Biochemist: The target is a DUF192 domain-containing protein from Bacillota.

Target sequence: MKAVNRSKNTVLAERLILAATFRERLVGLIGTDRLERGSGLLLIPCRAVHTYFMRYAIDAVYLDGSGRVVKVIDTMLPYTFGPVVKEARAVLELPAGTCRGTSTEEGDLFEFVQEVGI

Starting binder: DAYERIAELLEEFIRLLKSGKISDEDRRYAIEFIAMLLEELDEEDGEEAAELKRFILDNITFVQI

A model of the two together, with the target as the first chain:
């Protein structure tokens, strides 16, 4: 599954992992050594993130139910809490610097493109 | 394994709230995050979810007052 910013015509992730269960969403990327360029984690449903016990920084993109960006956290350091955003319905976790490199900002419209296969 | 990681995470959150060594902003975010977790745990079935909810409620009740 890919994450595409339609407002900027950029690809933020080519290989998304979906975290849909409560445990998957809360654990997130804990225990991993890195998030590779082109990879990402989509937390859905989700209104907030944390980076406790993480080994590296990430970018976080909060999205509403339409896929519109309602908040961007550029380079979220380990051991940090993000805000709870009531309008958010999903959070996309990406390698640090991805949002800056794609000029991703609040108000942008994202689309998630499913690839063939399970 | 995922349960152990979640338990460690919650213990650290509670420890930070009890310590008083975090900024007012970080404290507010942590409290809001934990409130969100409690809402989601109400929707989860199973003994592990019940244990996590009990742990949070027991510790949060004594941290603020």
């Amino acid at each position: 599954m890919k994450a595409v910013n339609r407002s900027k015509n950029t690809v933020l992730a080519e290989r998304l992992i979906l975290a849909a269960t409560f445990r998957e969403r809360l654990v997130g990327l804990i225990g991993t050594d890195r998030l590779e360029r082109g990879s990402g984690l989509l937390l859905i449903p989700c209104r907030a993130v944390h980076t406790y016990f993480m080994r590296y920084a990430i970018d976080a993109v909060y999205l509403d139910g339409s896929g519109r960006v309602v908040k961007v956290i550029d380079t979220m350091l380990p051991y940090t809490f993000g805000p709870v955003v009531k309008e958010a319905r999903a959070v996309l976790e990406l390698p640090a610097g991805t949002c800056r490199g794609t000029s991703t900002e609040e108000g942008d419209l994202f689309e998630f493109v499913q690839e063939v296969g399970i | 394994d995922a349960y152990e990681r979640i338990a460690e995470l919650l213990e650290e959150f509670i420890r930070l709230l009890k310590s008083g060594k975090i900024s007012d902003e970080d404290r507010r975010y942590a409290i809001e995050f934990i409130a969100m977790l409690l809402e989601e745990l109400d929707e989860e079935d199973g003994e592990e979810a019940a244990e996590l909810k009990r742990f949070i409620l027991d510790n949060i009740t004594f941290v603020q007052i």

Structural biologist: Every structure and effect here comes from a computational prediction, not a measurement.

Biochemist: What does mutating the binder's phenylalanine 13 to glutamate do?

Structural biologist: Phe13 is in helix 1, with no assignable contacts because the starting design has no reliable placement on the target. Computed binding goes down. The placement stays uncertain, so contacts cannot explain why.

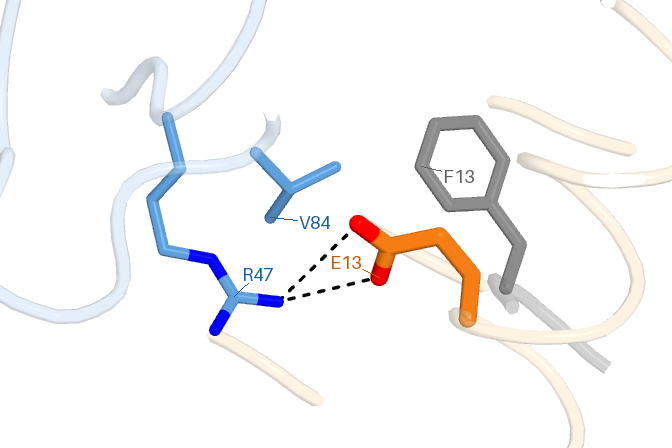
Phenylalanine 13 to glutamate, with the old binder laid onto the new pose, the old side chain gray, the new one orange, and target Arg47 and Val84 blue. The close-ups each come from a single predicted structure, whose polar contacts are dashed; some don't hold up in repeat predictions, and the text doesn't count them.

Biochemist: How about arginine 5 to tryptophan, glutamate 8 to isoleucine, phenylalanine 13 to tyrosine and glutamate 32 to tyrosine?

Structural biologist: Three are in helix 1 and the last in helix 2, none with known partners. Together they send computed binding down, and the added bulk brings no dependable pose.

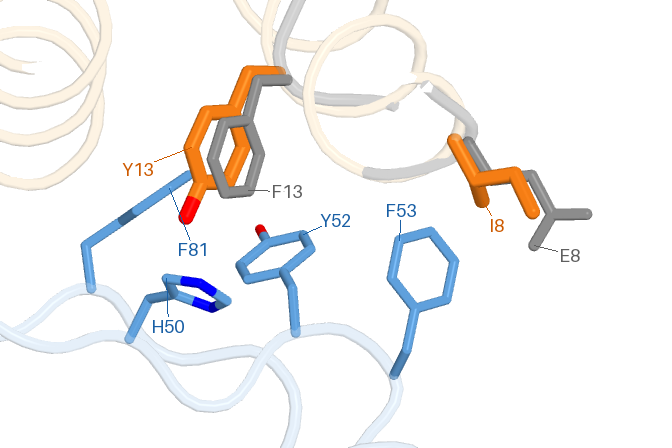
Phenylalanine 13 to tyrosine and glutamate 8 to isoleucine, with target His50, Tyr52, Phe53 and Phe81.

Biochemist: And glutamate 39 to aspartate?

Structural biologist: This shortens an acid in helix 2 whose contacts are unknown. Computed binding holds level, and the pose remains unsettled.

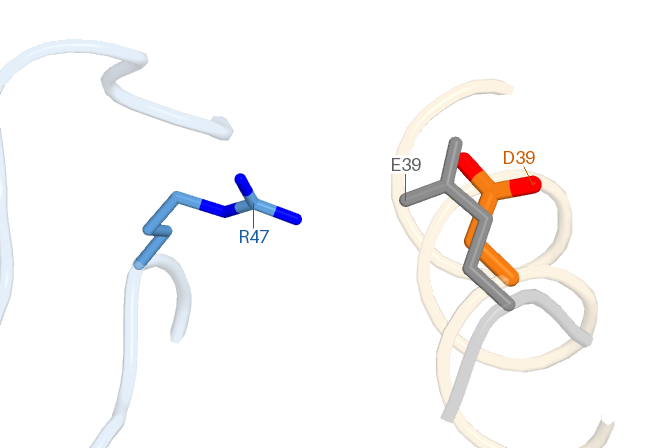
Glutamate 39 to aspartate, with target Arg47.

Biochemist: Glutamate 48 to tyrosine?

Structural biologist: Binder Glu48, in helix 3, also has no established partner. Computed binding is essentially unchanged and the placement still doubtful, so the starting design stays.

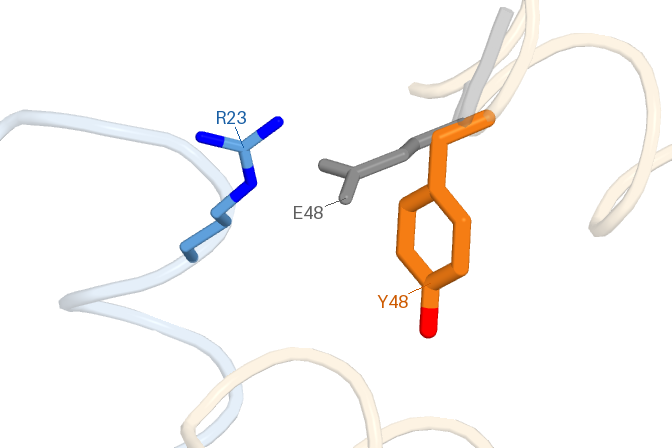
Glutamate 48 to tyrosine, with target Arg23.

Biochemist: What about phenylalanine 13 to tryptophan with tyrosine 29 to asparagine?

Structural biologist: These sit in helices 1 and 2, both without defined contacts. Computed binding goes up, making this the best design so far. A credible pose appears, with Trp13 against target Leu26, His50, Tyr52 and Phe81, while Asn29 touches Phe81 and hydrogen bonds to its backbone. A broad ring among aromatics and an amide beside exposed backbone both seem suitable, though their contributions cannot be separated.

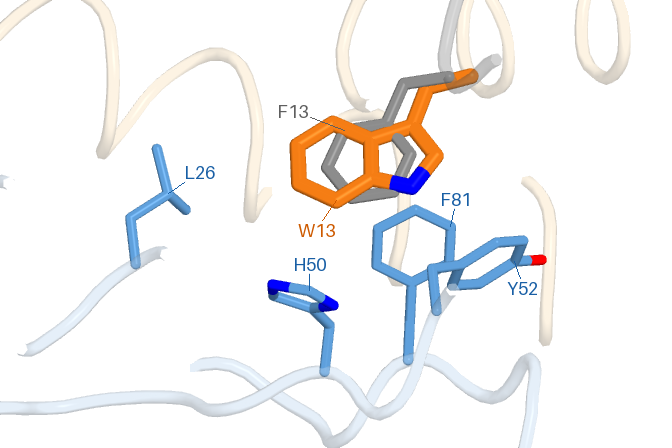
Phenylalanine 13 to tryptophan, with target Leu26, His50, Tyr52 and Phe81.

Biochemist: From there, glutamate 40 to glutamine?

Structural biologist: Glu40, in helix 2, touches target Phe22 and forms a salt bridge with Arg25. Computed binding stays about the same. Glutamine keeps only the Phe22 contact, suggesting that the charge pair adds little.

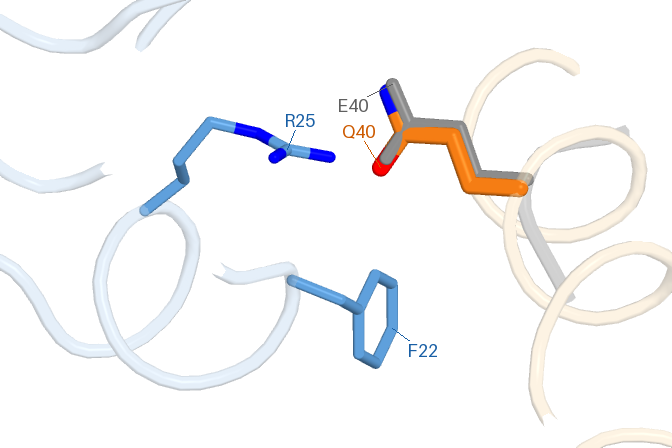
Glutamate 40 to glutamine, with target Phe22 and Arg25.

Biochemist: Glutamate 8 to phenylalanine, together with leucine 16 to tyrosine?

Structural biologist: In helix 1, Glu8 rests on target Phe53 and Leu16 on Tyr52. Down goes computed binding, and the pose becomes unreliable again. Either new ring might crowd that aromatic patch.

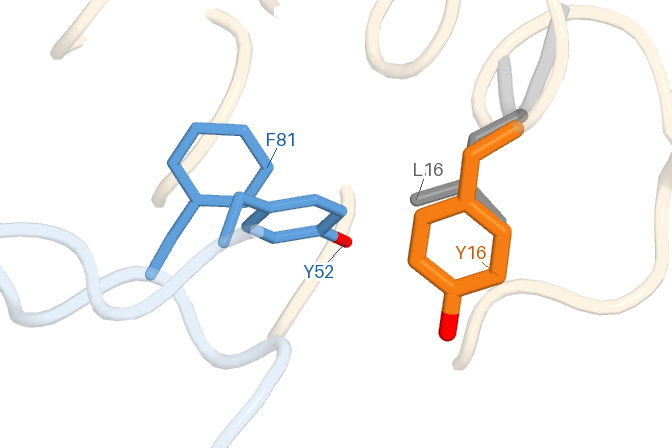
Leucine 16 to tyrosine, with target Tyr52 and Phe81.

Biochemist: What happens with aspartate 26 to glutamine?

Structural biologist: Binder Asp26, in helix 2, only grazes target Phe81. Computed binding goes up, and the mutation is kept. Gln26 lies against target Thr80 and Phe81 and hydrogen bonds to the Phe81 backbone, while binder Asn29 gains contact with Pro83. The longer, neutral amide probably reaches this loop more easily and, unlike aspartate, can donate a hydrogen bond.

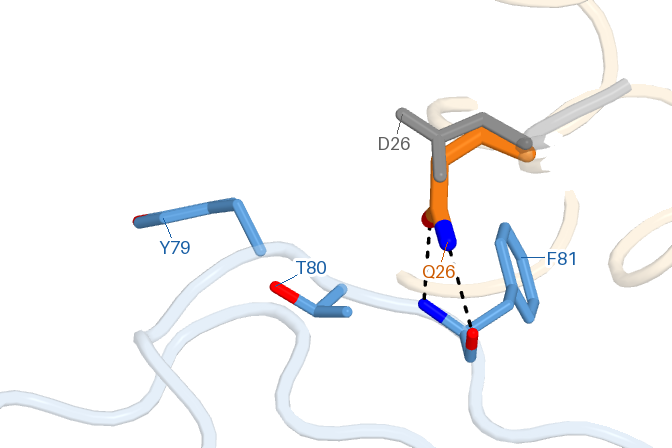
Aspartate 26 to glutamine, with target Tyr79, Thr80 and Phe81.

Biochemist: Isoleucine 6 to valine, plus glutamate 32 to alanine?

Structural biologist: Ile6, in helix 1, meets target Arg23 and Leu26, and Glu32 meets Val84. This candidate leaves computed binding about where it is and is set aside. The smaller residues still reach Leu26 and Val84, which may be enough.

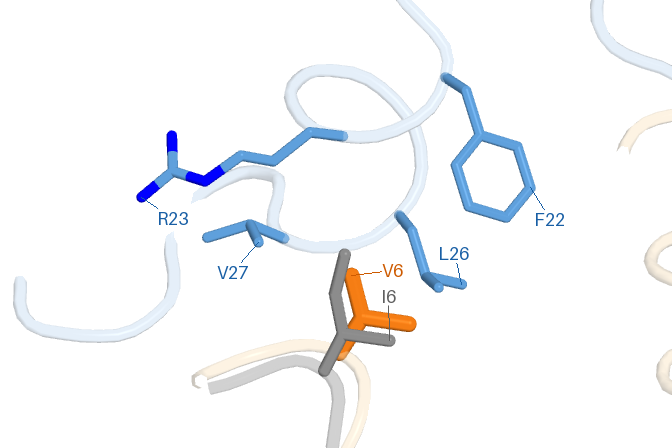
Isoleucine 6 to valine, with target Phe22, Arg23, Leu26 and Val27.

Biochemist: Phenylalanine 33 to glutamate, with glutamate 39 to aspartate?

Structural biologist: Phe33, in helix 2, nestles among target Leu26, Ala48, Val49, His50 and Phe81, and Glu39 forms a salt bridge with Arg47. Computed binding goes down sharply. Glu33 retains Ala48 and Phe81 and hydrogen bonds to the Gly82 backbone, but the bridge disappears, as does binder Gln26's contact with Thr80. Burying a charge in a largely nonpolar site is a plausible cost.

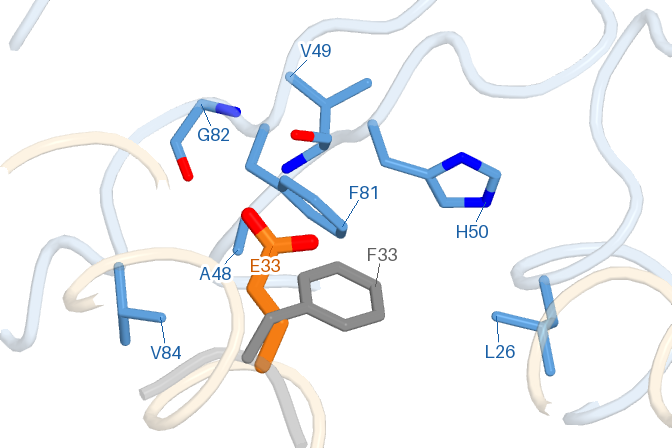
Phenylalanine 33 to glutamate, with target Leu26, Ala48, His50, Phe81 and Gly82.

Biochemist: Arginine 5 to threonine and leucine 37 to valine?

Structural biologist: Arg5 leans on target Val27 and Ile30, and Leu37, in helix 2, on Phe22 and Leu26. With both shortened, computed binding goes up, and the pair is carried forward. They keep the same partners, so the contacts offer no clear explanation. Binder Glu39 loses its bridge to target Arg47, which therefore looks dispensable.

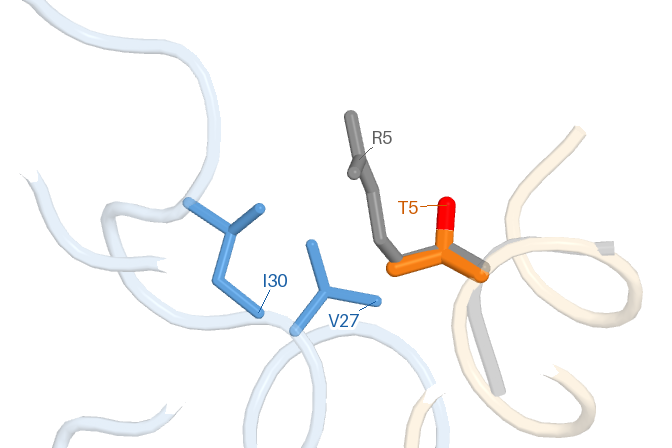
Arginine 5 to threonine, with target Val27 and Ile30.

Biochemist: What of alanine 2 to methionine with phenylalanine 33 to isoleucine?

Structural biologist: Ala2, in helix 1, touches target Arg23, and Phe33 occupies its site between Leu26 and Phe81. Computed binding hardly moves, so neither is kept. Met2 adds target Glu24 and Val27, and binder Ile6 also reaches Val27, while Ile33 holds only Ala48 and Phe81. Position 33 may not need a ring, though the gains could mask a loss.

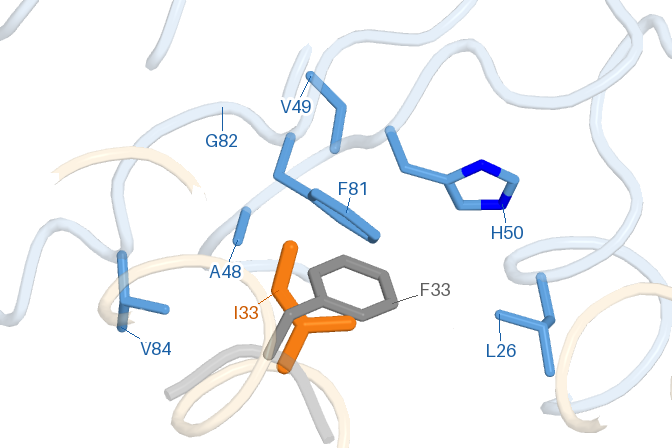
Phenylalanine 33 to isoleucine, with target Leu26, Ala48, His50 and Phe81.

Biochemist: Leucine 16 to methionine, leucine 41 to isoleucine and glutamate 44 to phenylalanine?

Structural biologist: Leu16 contacts target Tyr52, while Leu41 in helix 2 and Glu44 in the following loop contact Phe22. Computed binding goes down a long way. Both Phe22 contacts survive, but Met16 scarcely reaches Tyr52. Leucine's branched shape may matter there, although any of the three could be responsible.

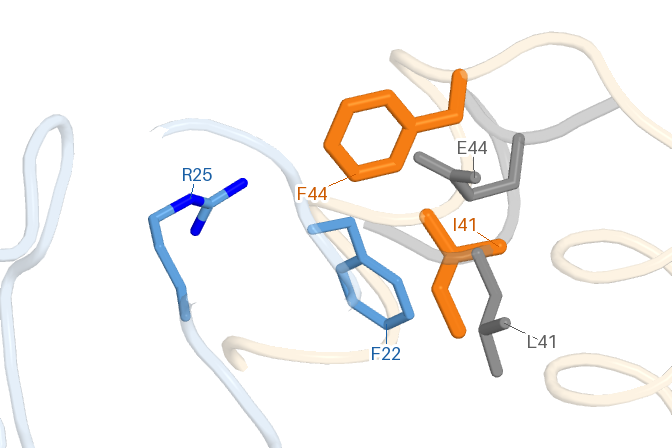
Glutamate 44 to phenylalanine and leucine 41 to isoleucine, with target Phe22 and Arg25.

Biochemist: Tyrosine 3 to histidine, glutamine 26 to serine, phenylalanine 33 to lysine and glutamate 44 to lysine?

Structural biologist: Tyr3, in helix 1, touches target Arg23, Gln26 bonds to the Phe81 backbone, Phe33 fills its nonpolar site, and Glu44 touches Phe22. Computed binding goes down steeply. Lys44 keeps its partner, but His3 lets go, Ser26 loses the hydrogen bond, and Lys33 trades its packing for a bond to the target's Ala48 backbone. Serine is probably too short, and a charge again seems ill suited to position 33.

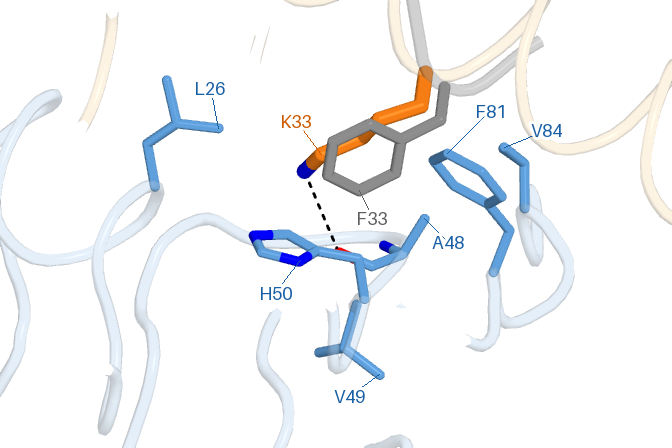
Phenylalanine 33 to lysine, with target Leu26, Ala48, His50 and Phe81.

Biochemist: Suppose alanine 2, isoleucine 6 and glutamate 40 all go to phenylalanine, and leucine 9 to valine?

Structural biologist: The first three line the target's helix around Phe22, Arg23 and Leu26, while Leu9, in helix 1, spans target Ile30, His50, Tyr52 and Phe53. The candidate takes computed binding far down. Phe2 spreads along that helix, but Phe6 keeps only Leu26, Phe40 touches Arg25 without a salt bridge, and Val9 keeps only Phe53. Valine may leave a gap, or the rings may displace the binder.

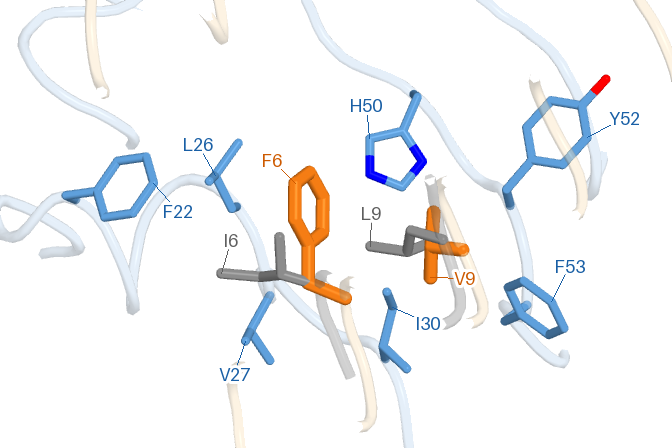
Leucine 9 to valine and isoleucine 6 to phenylalanine, with target Leu26, Ile30, His50, Tyr52 and Phe53.

Biochemist: And tryptophan 13 to methionine alone?

Structural biologist: In the best design so far, Trp13 sits against target His50, Tyr52 and Phe81. Computed binding goes down heavily. Met13 misses Tyr52, and contacts shift elsewhere, with binder Glu8 leaving target Phe53 and Leu9 leaving Ile30. This single mutation suggests that tryptophan's large, rigid ring anchors the helix.

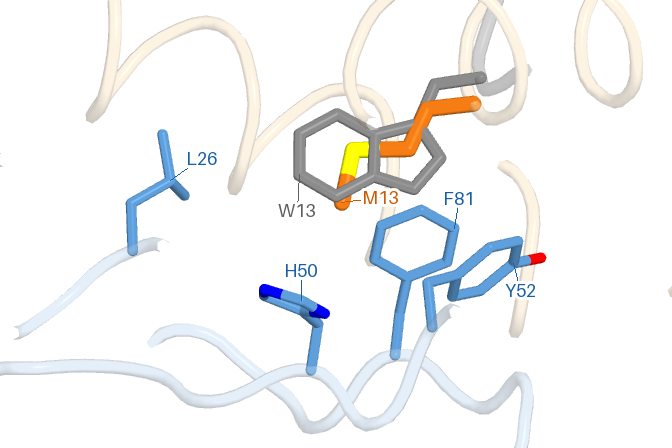
Tryptophan 13 to methionine, with target Leu26, His50, Tyr52 and Phe81.

Biochemist: Phenylalanine 33 to isoleucine, alanine 35 to lysine, methionine 36 to leucine and glutamate 40 to glycine?

Structural biologist: All lie in helix 2. Phe33 has its usual partners, Ala35 has none, Met36 touches target Arg47 and Val84, and Glu40 meets Phe22 and Arg25. Computed binding goes up, and all four are adopted. Ile33 contacts target Ala48 and Phe81, Leu36 keeps Val84, Lys35 stays free, and Gly40 merely brushes Phe22. This sparser set of contacts does not explain the gain.

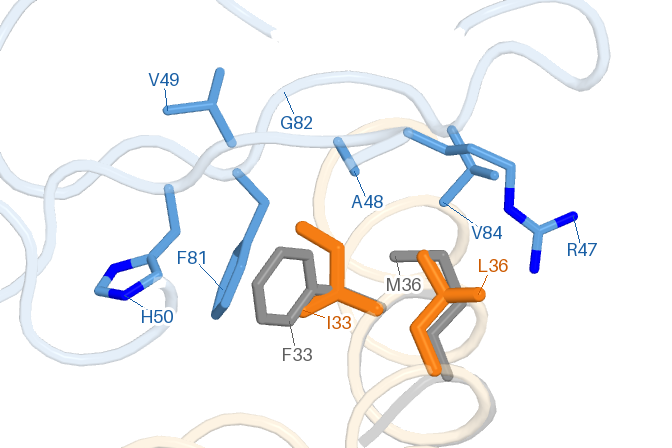
Phenylalanine 33 to isoleucine and methionine 36 to leucine, with target Arg47, Ala48, Phe81 and Val84.

Biochemist: Leucine 9 to valine, glutamate 12 to valine, isoleucine 33 to glutamine and valine 37 to methionine?

Structural biologist: Leu9 and Glu12 share target Tyr52 and Phe53, Ile33 rests on Ala48 and Phe81, and Val37 on Phe22 and Leu26. Computed binding goes down markedly. Val12 keeps its partners, but Val9 retains only Phe53 and Met37 only Leu26. Gln33 gives up Phe81 and hydrogen bonds to the target backbone at Val49 and Gly82, which apparently cannot offset all the lost packing.

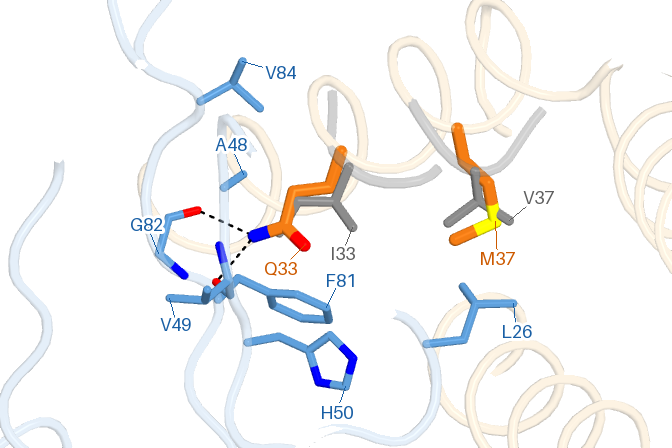
Isoleucine 33 to glutamine and valine 37 to methionine, with target Leu26, Ala48, Val49, Phe81 and Gly82.

Biochemist: Serine 19 to alanine, phenylalanine 55 to isoleucine and valine 63 to leucine?

Structural biologist: Ser19 is in helix 1 and the others in helix 3, none in lasting contact with the target. Computed binding goes up, and these are kept. The replacements make no steady contact either, so any benefit may come through the binder's own fold.

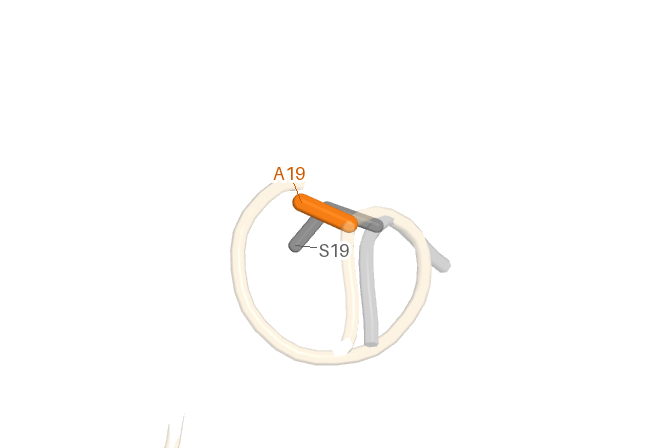
Serine 19 to alanine, with no target residue close enough to be drawn.

Biochemist: Which design is best overall?

Structural biologist: That last candidate, with a confidently predicted interface and computed binding far above the start.

Final binder: DAYETIAELLEEWIRLLKAGKISDEQRRNAIEIIKLVLEGLDEEDGEEAAELKRIILDNITFLQI

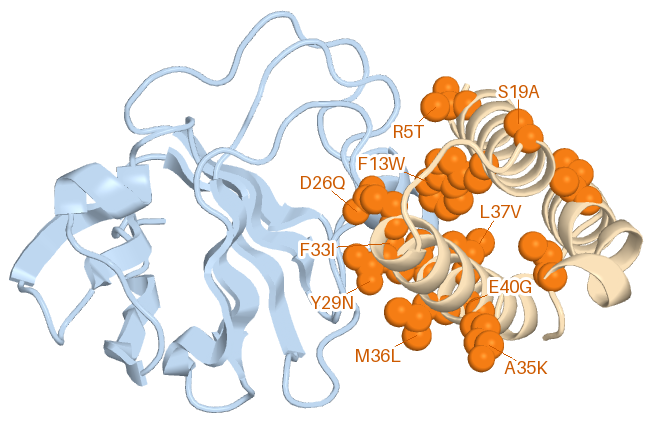
The final complex, with the target pale blue, the binder pale orange and side chains that differ from the start as orange spheres.

Biochemist: So what does this target want from a binder?

Structural biologist: The predictions favor tryptophan at binder position 13, against target His50, Tyr52 and Phe81, and amides at 26 and 29 that hydrogen bond to the Phe81 backbone. Single mutations support Trp13 and Gln26. Less directly, the predictions favor leucines at 9 and 16 against the target's Tyr52 patch, isoleucine or phenylalanine at 33 against Ala48 and Phe81, and aliphatic residues at 6, 37 and 41 along its Phe22 to Val27 helix.

The salt bridges to target Arg25 and Arg47 appear optional. Avoid methionine at binder position 13 and, judging from combined mutations, charged or polar residues at 33, a shorter side chain at 9, and several new aromatic rings at once.